The target was a DUF3783 domain-containing protein from Lachnospiraceae.

Target sequence: MKETILLFNITDRNTKLKLERILLPLKLRIRRIPVSQYGQTLAALCGLEEPADLPSESAVTPSFSDPMMIFAGLSEMTLDRVLTGLRAQQIRIPYKAILTPTNQHWTPEECFIEIKKEHEQMHGLNQ

Starting antibody Fv, with heavy chain (HC) and light chain (LC) each numbered sequentially: VH: EVQLVESGGGLVQPGRSLRLSCTASGFTLEVYAMSWVRQAPGKGLEWVAEILNDEYDYHTEYAESVKGRFTISRDDSKSIVYLQMNSLRTEDTALYYCTRVLMFGADPGGKPLYLMNVWGKGTTVTVSS VL: DIQMTQSPSSVSASVGDRVTITCRASQSIGALLNWYQQKPGKAPKLLIYATSVLHSGVPSRFSGSGSGTDFTLTISSLQPEDFASYFCQQAYNYPLTFGGGTKVEME

Computed backbone of the complex, before any changes:
Amino acid sequence: MKETILLFNITDRNTKLKLERILLPLKLRIRRIPVSQYGQTLAALCGLEEPADLPSESAVTPSFSDPMMIFAGLSEMTLDRVLTGLRAQQIRIPYKAILTPTNQHWTPEECFIEIKKEHEQMHGLNQ
Amino acid sequence: EVQLVESGGGLVQPGRSLRLSCTASGFTLEVYAMSWVRQAPGKGLEWVAEILNDEYDYHTEYAESVKGRFTISRDDSKSIVYLQMNSLRTEDTALYYCTRVLMFGADPGGKPLYLMNVWGKGTTVTVSS
Amino acid sequence: DIQMTQSPSSVSASVGDRVTITCRASQSIGALLNWYQQKPGKAPKLLIYATSVLHSGVPSRFSGSGSGTDFTLTISSLQPEDFASYFCQQAYNYPLTFGGGTKVEME
Repeated sequence: MKETILLFNITDRNTKLKLERILLPLKLRIRRIPVSQYGQTLAALCGLEEPADLPSESAVTPSFSDPMMIFAGLSEMTLDRVLTGLRAQQIRIPYKAILTPTNQHWTPEECFIEIKKEHEQMHGLNQ
Repeated sequence: EVQLVESGGGLVQPGRSLRLSCTASGFTLEVYAMSWVRQAPGKGLEWVAEILNDEYDYHTEYAESVKGRFTISRDDSKSIVYLQMNSLRTEDTALYYCTRVLMFGADPGGKPLYLMNVWGKGTTVTVSS
Repeated sequence: DIQMTQSPSSVSASVGDRVTITCRASQSIGALLNWYQQKPGKAPKLLIYATSVLHSGVPSRFSGSGSGTDFTLTISSLQPEDFASYFCQQAYNYPLTFGGGTKVEME
């Protein structure tokens, strides 16, 4: 599959510009997913399966608003350049995941819920 | 060039201590979690310890066989990871690898994926009387 | 602790053969399984992560499949450089555990 990054809820202009500086030189498929498409599976959003037919207003009410990044099929070298770039540009997007055979069947909200749960558990480990 | 170079191994008597170092180059250590994995002569791989980055307050995890005796730590400013090994036993004899770990939110039940995408050449620890 | 049972422990094969290695987890690990290749005297290297995603530079003759408890690494047409040991590793829960390894050796 083509190396793909899905971006959710990246609305801050400064963050968008910093991300473009990092991501555009890598020649990846970059998809900024509109809220109207949050009813699709991650696999559909990555082009691994046909998109479902959605009502045009089905995703008017976003189910989550935090920034999220999904990495699909990225090489280790590309992953390193992305992660290093995020740190160098001081971009804080704590909710990041790779696409897996399991989570590709989830919607963005389902994926976000699991990532957030993990993030909270991991930050609670030293309490 | 991305590299991990381990040092500090050697021959020691049971009950003694050693400190292993892992020097990282060609990448920004502070981005990554880091682990130690060991391989006894002629045996398979055994995960030993892991330390997360500053995002997770340098949280550490240990294999049960080394808990209380080994301490993993890191100095991101020097690009070095350490393994302090106390109260060494003959069963600790192994080639010790330092590994760079990518950690992502990934999966069912909110479990992160840990993948060891860069390995050093290892440093040998021999514990015998 | 999650035990990883790998089989066979060794296989003798010739260049061009199809080689299949299996890995079984003692409990479900979803798709959080990695494969590593280790050549004699060398450090392991990552081959496949998340069950089926090829690591950078890994030839397409390597493939991974499975989910839950049962996982497979397949080499579709063995090449001379593929004679090595292969380890699965669950990345689901601490302690991270490896399978016992499979040595692929020349017949």

All structures and outcomes described here are computed predictions, and none was measured in a laboratory.

In the first round, HC P108D left predicted binding unchanged. The proline, in CDR-H3, had rested against target T102 and W106, whereas the aspartate only grazed T102. That packing appeared dispensable in this setting, but the starting Fv remained the working design.

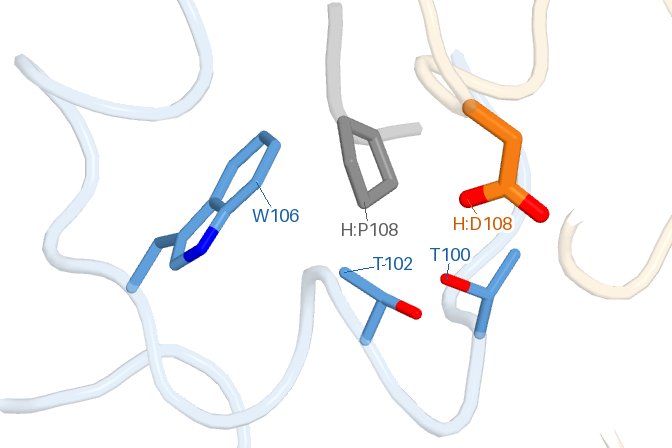
HC P108D with target T100, T102 and W106, showing the old side chain in gray, the new one in orange and target residues in blue. These views use one predicted model apiece and draw its polar contacts as dashes; a bond that most other predictions lack is treated as absent in the text.

HC F104L, also in CDR-H3, greatly improved predicted binding. The phenylalanine had contacted a hydrophobic patch formed by target F71, L79, L83, A97 and I98. Leucine kept F71, L79 and I98, gave up L83 and A97, and reached target K96. The smaller, more flexible side chain may have fitted this junction of helix and strand more easily than a rigid ring. The change entered the working design.

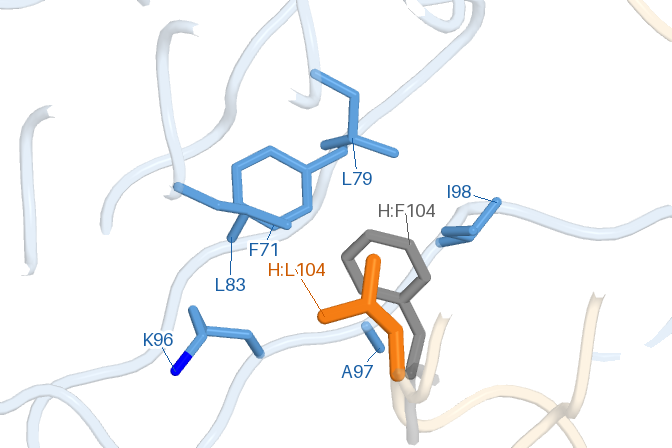
HC F104L with target F71, L79, L83, K96, A97 and I98.

With HC G110S/LC Y94L, predicted binding was reduced. The CDR-H3 glycine had lightly touched target E114, K117, E118 and Q121, and serine stayed near only E118 and Q121. In CDR-L3, leucine lost the tyrosine's marginal contact with target M122. These small differences did not clearly explain the result or implicate either change, and both were dropped.

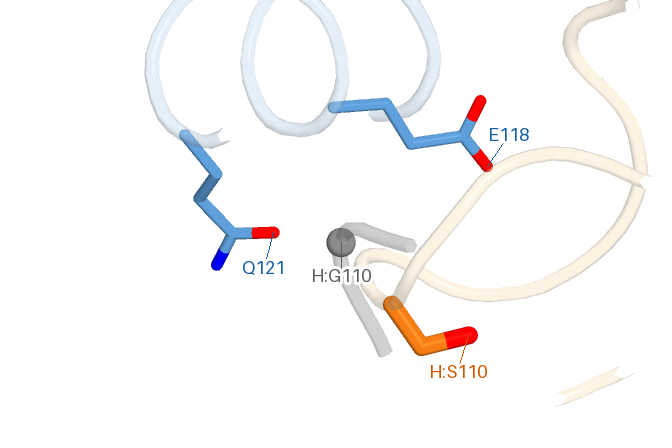
HC G110S beside target E118 and Q121.

The next round, HC P112Y in CDR-H3, reduced predicted binding. Tyrosine preserved the proline's contact with target M122, added packing against E118 and formed a hydrogen bond to the H119 backbone. Nonpolar contacts also appeared elsewhere, although HC L104 lost target K96. The added contacts did not account for the outcome; proline, which was retained, may have helped to hold the loop in shape.

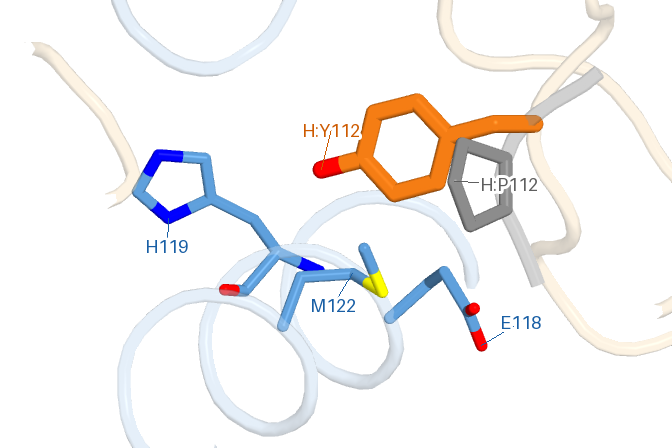
HC P112Y with target E118, H119 and M122.

Predicted binding was reduced by HC K111Y at the adjacent position. Lysine had only brushed target E118 and Q121, while tyrosine hydrogen-bonded to Q121 and lay against M122. Removing a positive charge near the acidic E118 possibly cost more than these contacts returned. The lysine stayed.

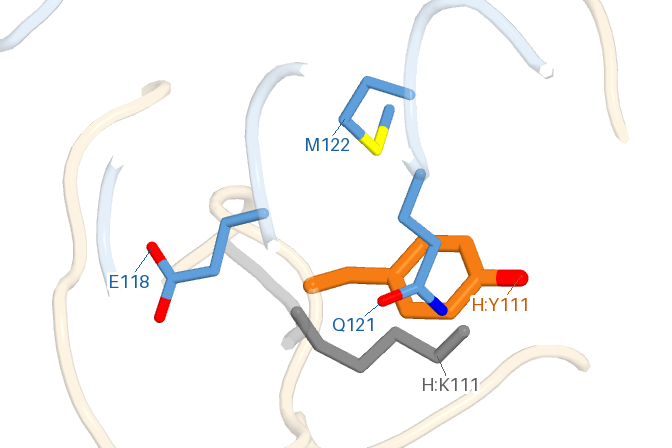
HC K111Y near target E118, Q121 and M122.

The pair HC A106D/LC Y49I greatly reduced predicted binding and was set aside. The CDR-H3 alanine had made a backbone hydrogen bond to target N103. Aspartate lost it and sat against target E118, bringing like charges together. In the LC framework, isoleucine lost the tyrosine's faint contact with target I98. Backbone hydrogen bonds from HC G105 to target I98 and from HC E55 to target H123 also disappeared. Charge repulsion was a plausible contributor, though neither change was tested alone.

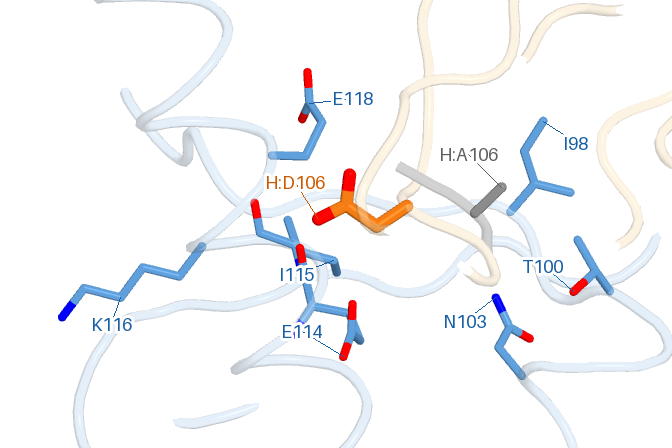
HC A106D among target I98, T100, N103, E114, I115, K116 and E118.

In CDR-H1, HC T28V improved predicted binding. Threonine had scarcely reached target T84, but valine packed against it, while HC P112 lost its contact with target M122. Exchanging a hydroxyl for a methyl in a side chain of similar shape probably offered T84 a better nonpolar surface. The working design now carried HC T28V/F104L.

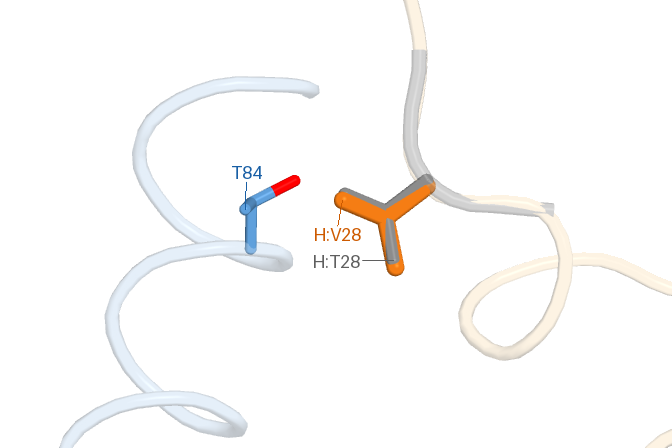
HC T28V next to target T84.

When HC R100S was introduced at the base of CDR-H3, predicted binding was sharply reduced. Arginine had formed a salt bridge with target E76, and serine made no lasting contact with the target. The backbone hydrogen bond from HC E30 to target R87 was lost as well. This acidic site appeared to need a long, positively charged partner, and arginine was kept.

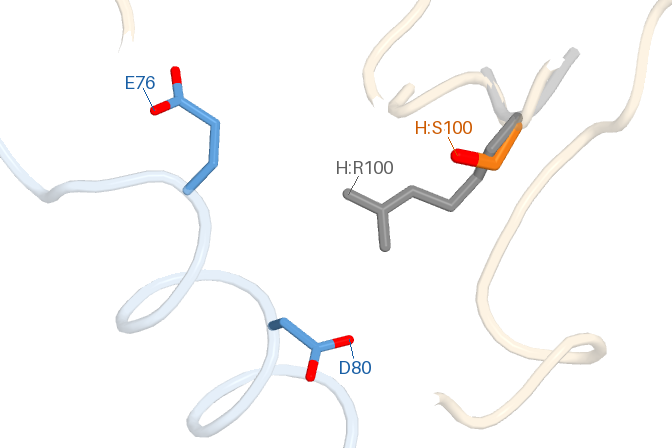
HC R100S with target E76 and D80.

HC Y32R, in CDR-H1, reduced predicted binding. The tyrosine's hydrogen bond to target D80 gave way to salt bridges with E76 and D80, and HC V31 and L102 gained packing. However, hydrogen bonds from LC H55 to target E76 and from the HC E30 backbone to target R87 were lost. Another arginine near HC R100 may have disturbed a polar network that was already satisfied. The change was not adopted.

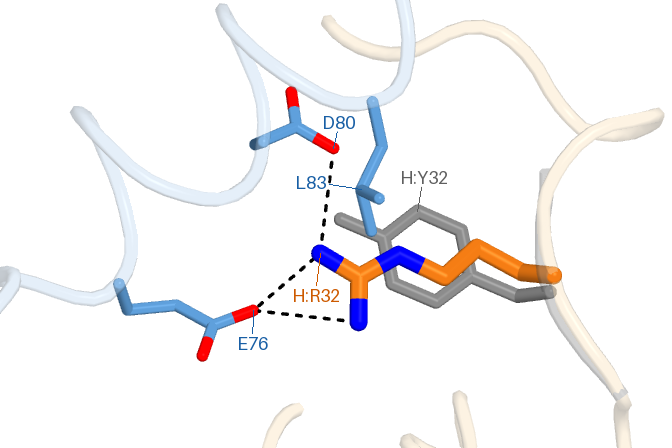
HC Y32R alongside target E76, D80 and L83.

For HC G105V/A106M, predicted binding was greatly reduced. The glycine had paired with the backbone of target I98, and the alanine had combined a backbone hydrogen bond to target N103 with packing on W106. Valine had no stable contact, and methionine lay against target A97 instead. In CDR-H2, HC Y56 and H59 also lost contacts. Added bulk may have displaced CDR-H3 from the target strand, although the effects of the two changes could not be separated. Neither was carried forward.

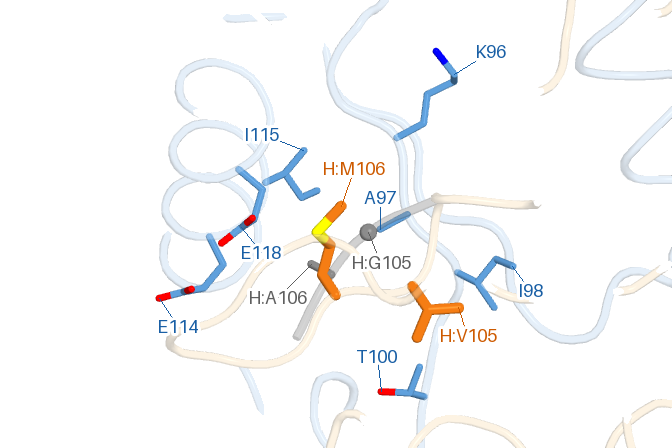
HC G105V/A106M with target K96, A97, I98, T100, E114, I115 and E118.

A round with HC P112A gave reduced predicted binding. Alanine maintained the proline's packing against target E118 and added a backbone hydrogen bond to it, so the contacts offered no explanation. Both a small and a large replacement had now fared worse, consistent with a role for the proline ring in restraining CDR-H3. Proline again stayed in place.

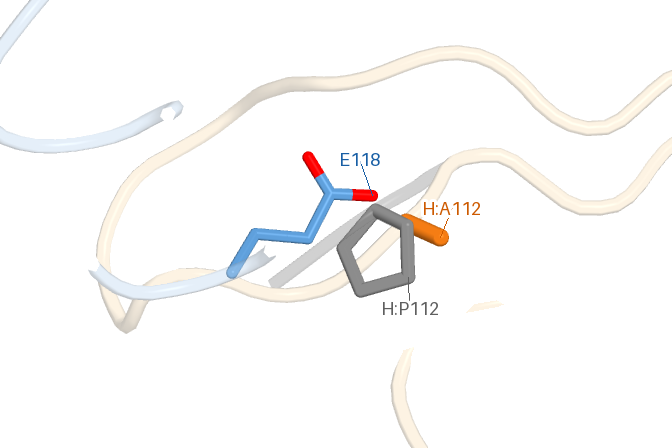
HC P112A beside target E118.

Predicted binding was essentially unchanged by HC D57Y in CDR-H2. Aspartate had made only glancing contact with target N126, whereas tyrosine packed against H123 and N126. Extra contact near the end of the target chain seemed to add little, and the working design was left as it was.

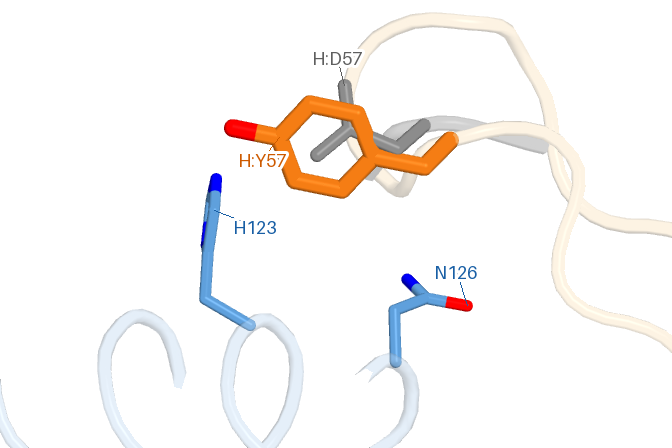
HC D57Y with target H123 and N126.

Together, HC Y32F/D57A reduced predicted binding by a large margin. Lacking the hydroxyl, phenylalanine lost the hydrogen bond to target D80 and only skimmed D80 and L83. Alanine, like the aspartate before it, hardly touched target N126, and elsewhere HC N117 lost its packing on target E76. The missing hydrogen bond offered a plausible explanation, but no variant isolated either change. Both were discarded.

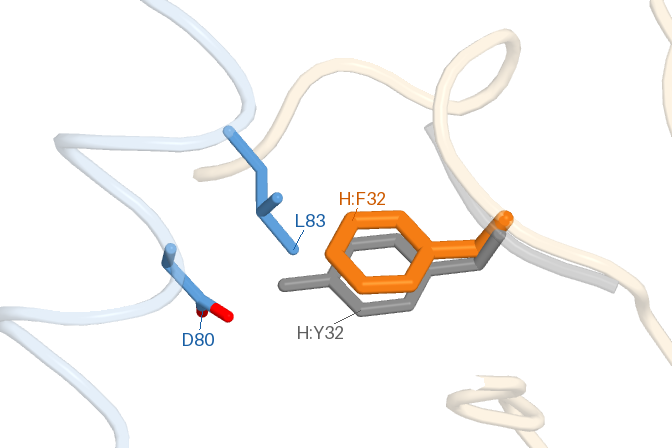
HC Y32F near target D80 and L83.

With HC M103V/D107E in CDR-H3, predicted binding was improved. Aspartate had loosely approached target T102, W106 and E114, while the longer glutamate hydrogen-bonded to T100 and packed against it. Valine largely withdrew from target M122, which the methionine had contacted, and HC L52 gained packing there. The benefit could have come from the longer polar reach, the repacking around M122, or both. The pair joined the working design.

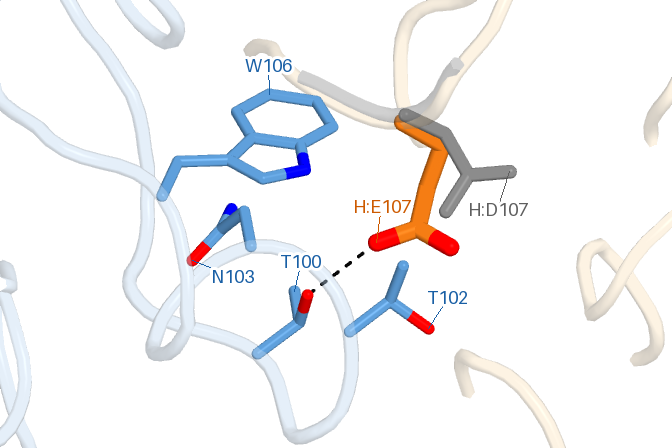
HC D107E with target T100, T102, N103 and W106.

HC V31H/A106V led to reduced predicted binding. In CDR-H1, histidine kept the valine's contact with target L83 and added packing and hydrogen bonds at T84 and R87. The new CDR-H3 valine retained the backbone bond to target N103 and gained contacts with W106, E114 and I115. However, target I98 lost both its backbone pairing with HC G105 and its packing with HC L113. Those losses may have outweighed the gains, though the responsible change was not identified. The pair was not kept.

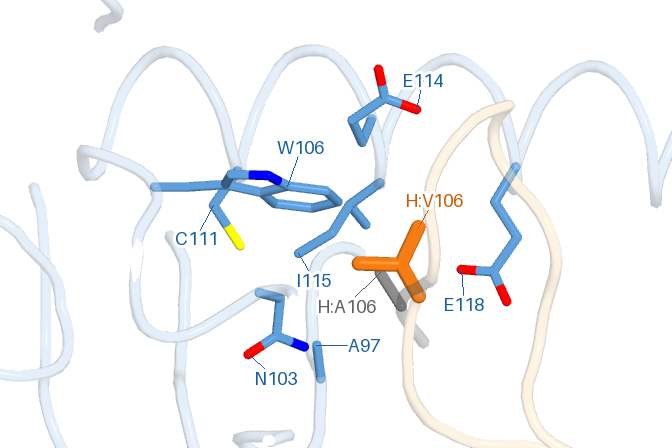
HC A106V among target A97, N103, W106, C111, E114, I115 and E118.

After HC E107I, predicted binding was reduced. Isoleucine could not reproduce the glutamate's hydrogen bond to target T100 and made only light contact with T100, W106 and E114. Backbone bonds from HC G109 and G110 to target Q121 were lost, as was packing between HC L52 and target M122. This suggested that a polar side chain suited the position, and glutamate was retained.

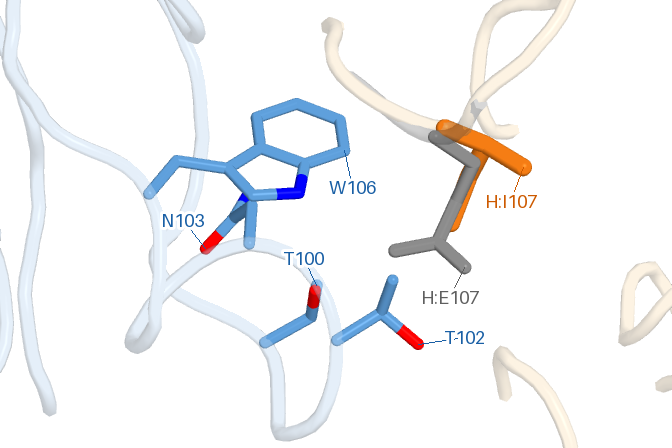
HC E107I with target T100, T102, N103 and W106.

The best design overall carried HC T28V/M103V/F104L/D107E with the original LC. Its predicted binding was greatly improved over the start, and its interface was modelled with confidence.

Final sequence: VH: EVQLVESGGGLVQPGRSLRLSCTASGFVLEVYAMSWVRQAPGKGLEWVAEILNDEYDYHTEYAESVKGRFTISRDDSKSIVYLQMNSLRTEDTALYYCTRVLVLGAEPGGKPLYLMNVWGKGTTVTVSS VL: DIQMTQSPSSVSASVGDRVTITCRASQSIGALLNWYQQKPGKAPKLLIYATSVLHSGVPSRFSGSGSGTDFTLTISSLQPEDFASYFCQQAYNYPLTFGGGTKVEME

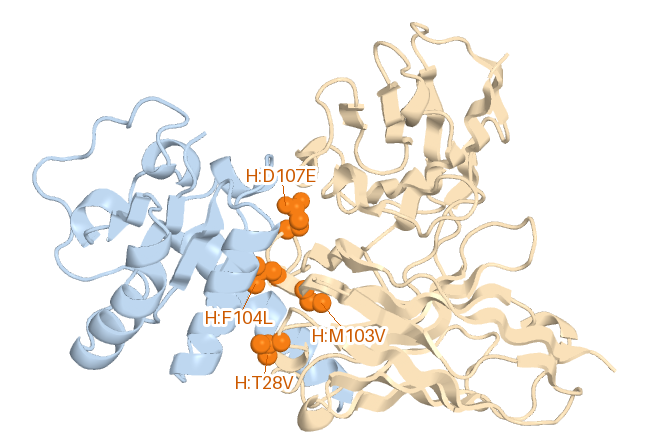
The final complex, with the target in pale blue, the Fv in pale orange and the side chains that differ from the start as orange spheres.

The predictions favored an interface centered on CDR-H3. Leucine was preferred to phenylalanine at HC 104, against target F71, K96 and I98. The small HC G105 and A106 supplied backbone hydrogen bonds to target I98 and N103. Glutamate at HC 107, introduced together with HC V103, reached target T100, and proline at HC 112 outperformed both replacements. Along the target helix spanning E76 to R87, the favored partners were HC R100 for a salt bridge to E76, HC Y32 for a hydrogen bond to D80 and HC V28 for nonpolar contact with T84. HC E30 and D54 paired with target R87, and HC Y56 and H59 lay along target M122 to N126, though these binder positions were never varied.

The predictions disfavored removing the charge at HC 100, replacing HC Y32, placing isoleucine at HC 107 and putting tyrosine at HC 111 or 112. Every variant with a larger residue at HC 106, always accompanied by another change, lost the backbone pairing with target I98 and had reduced predicted binding. Preserving that pairing and the existing polar network was generally favored over adding contacts with bulkier side chains.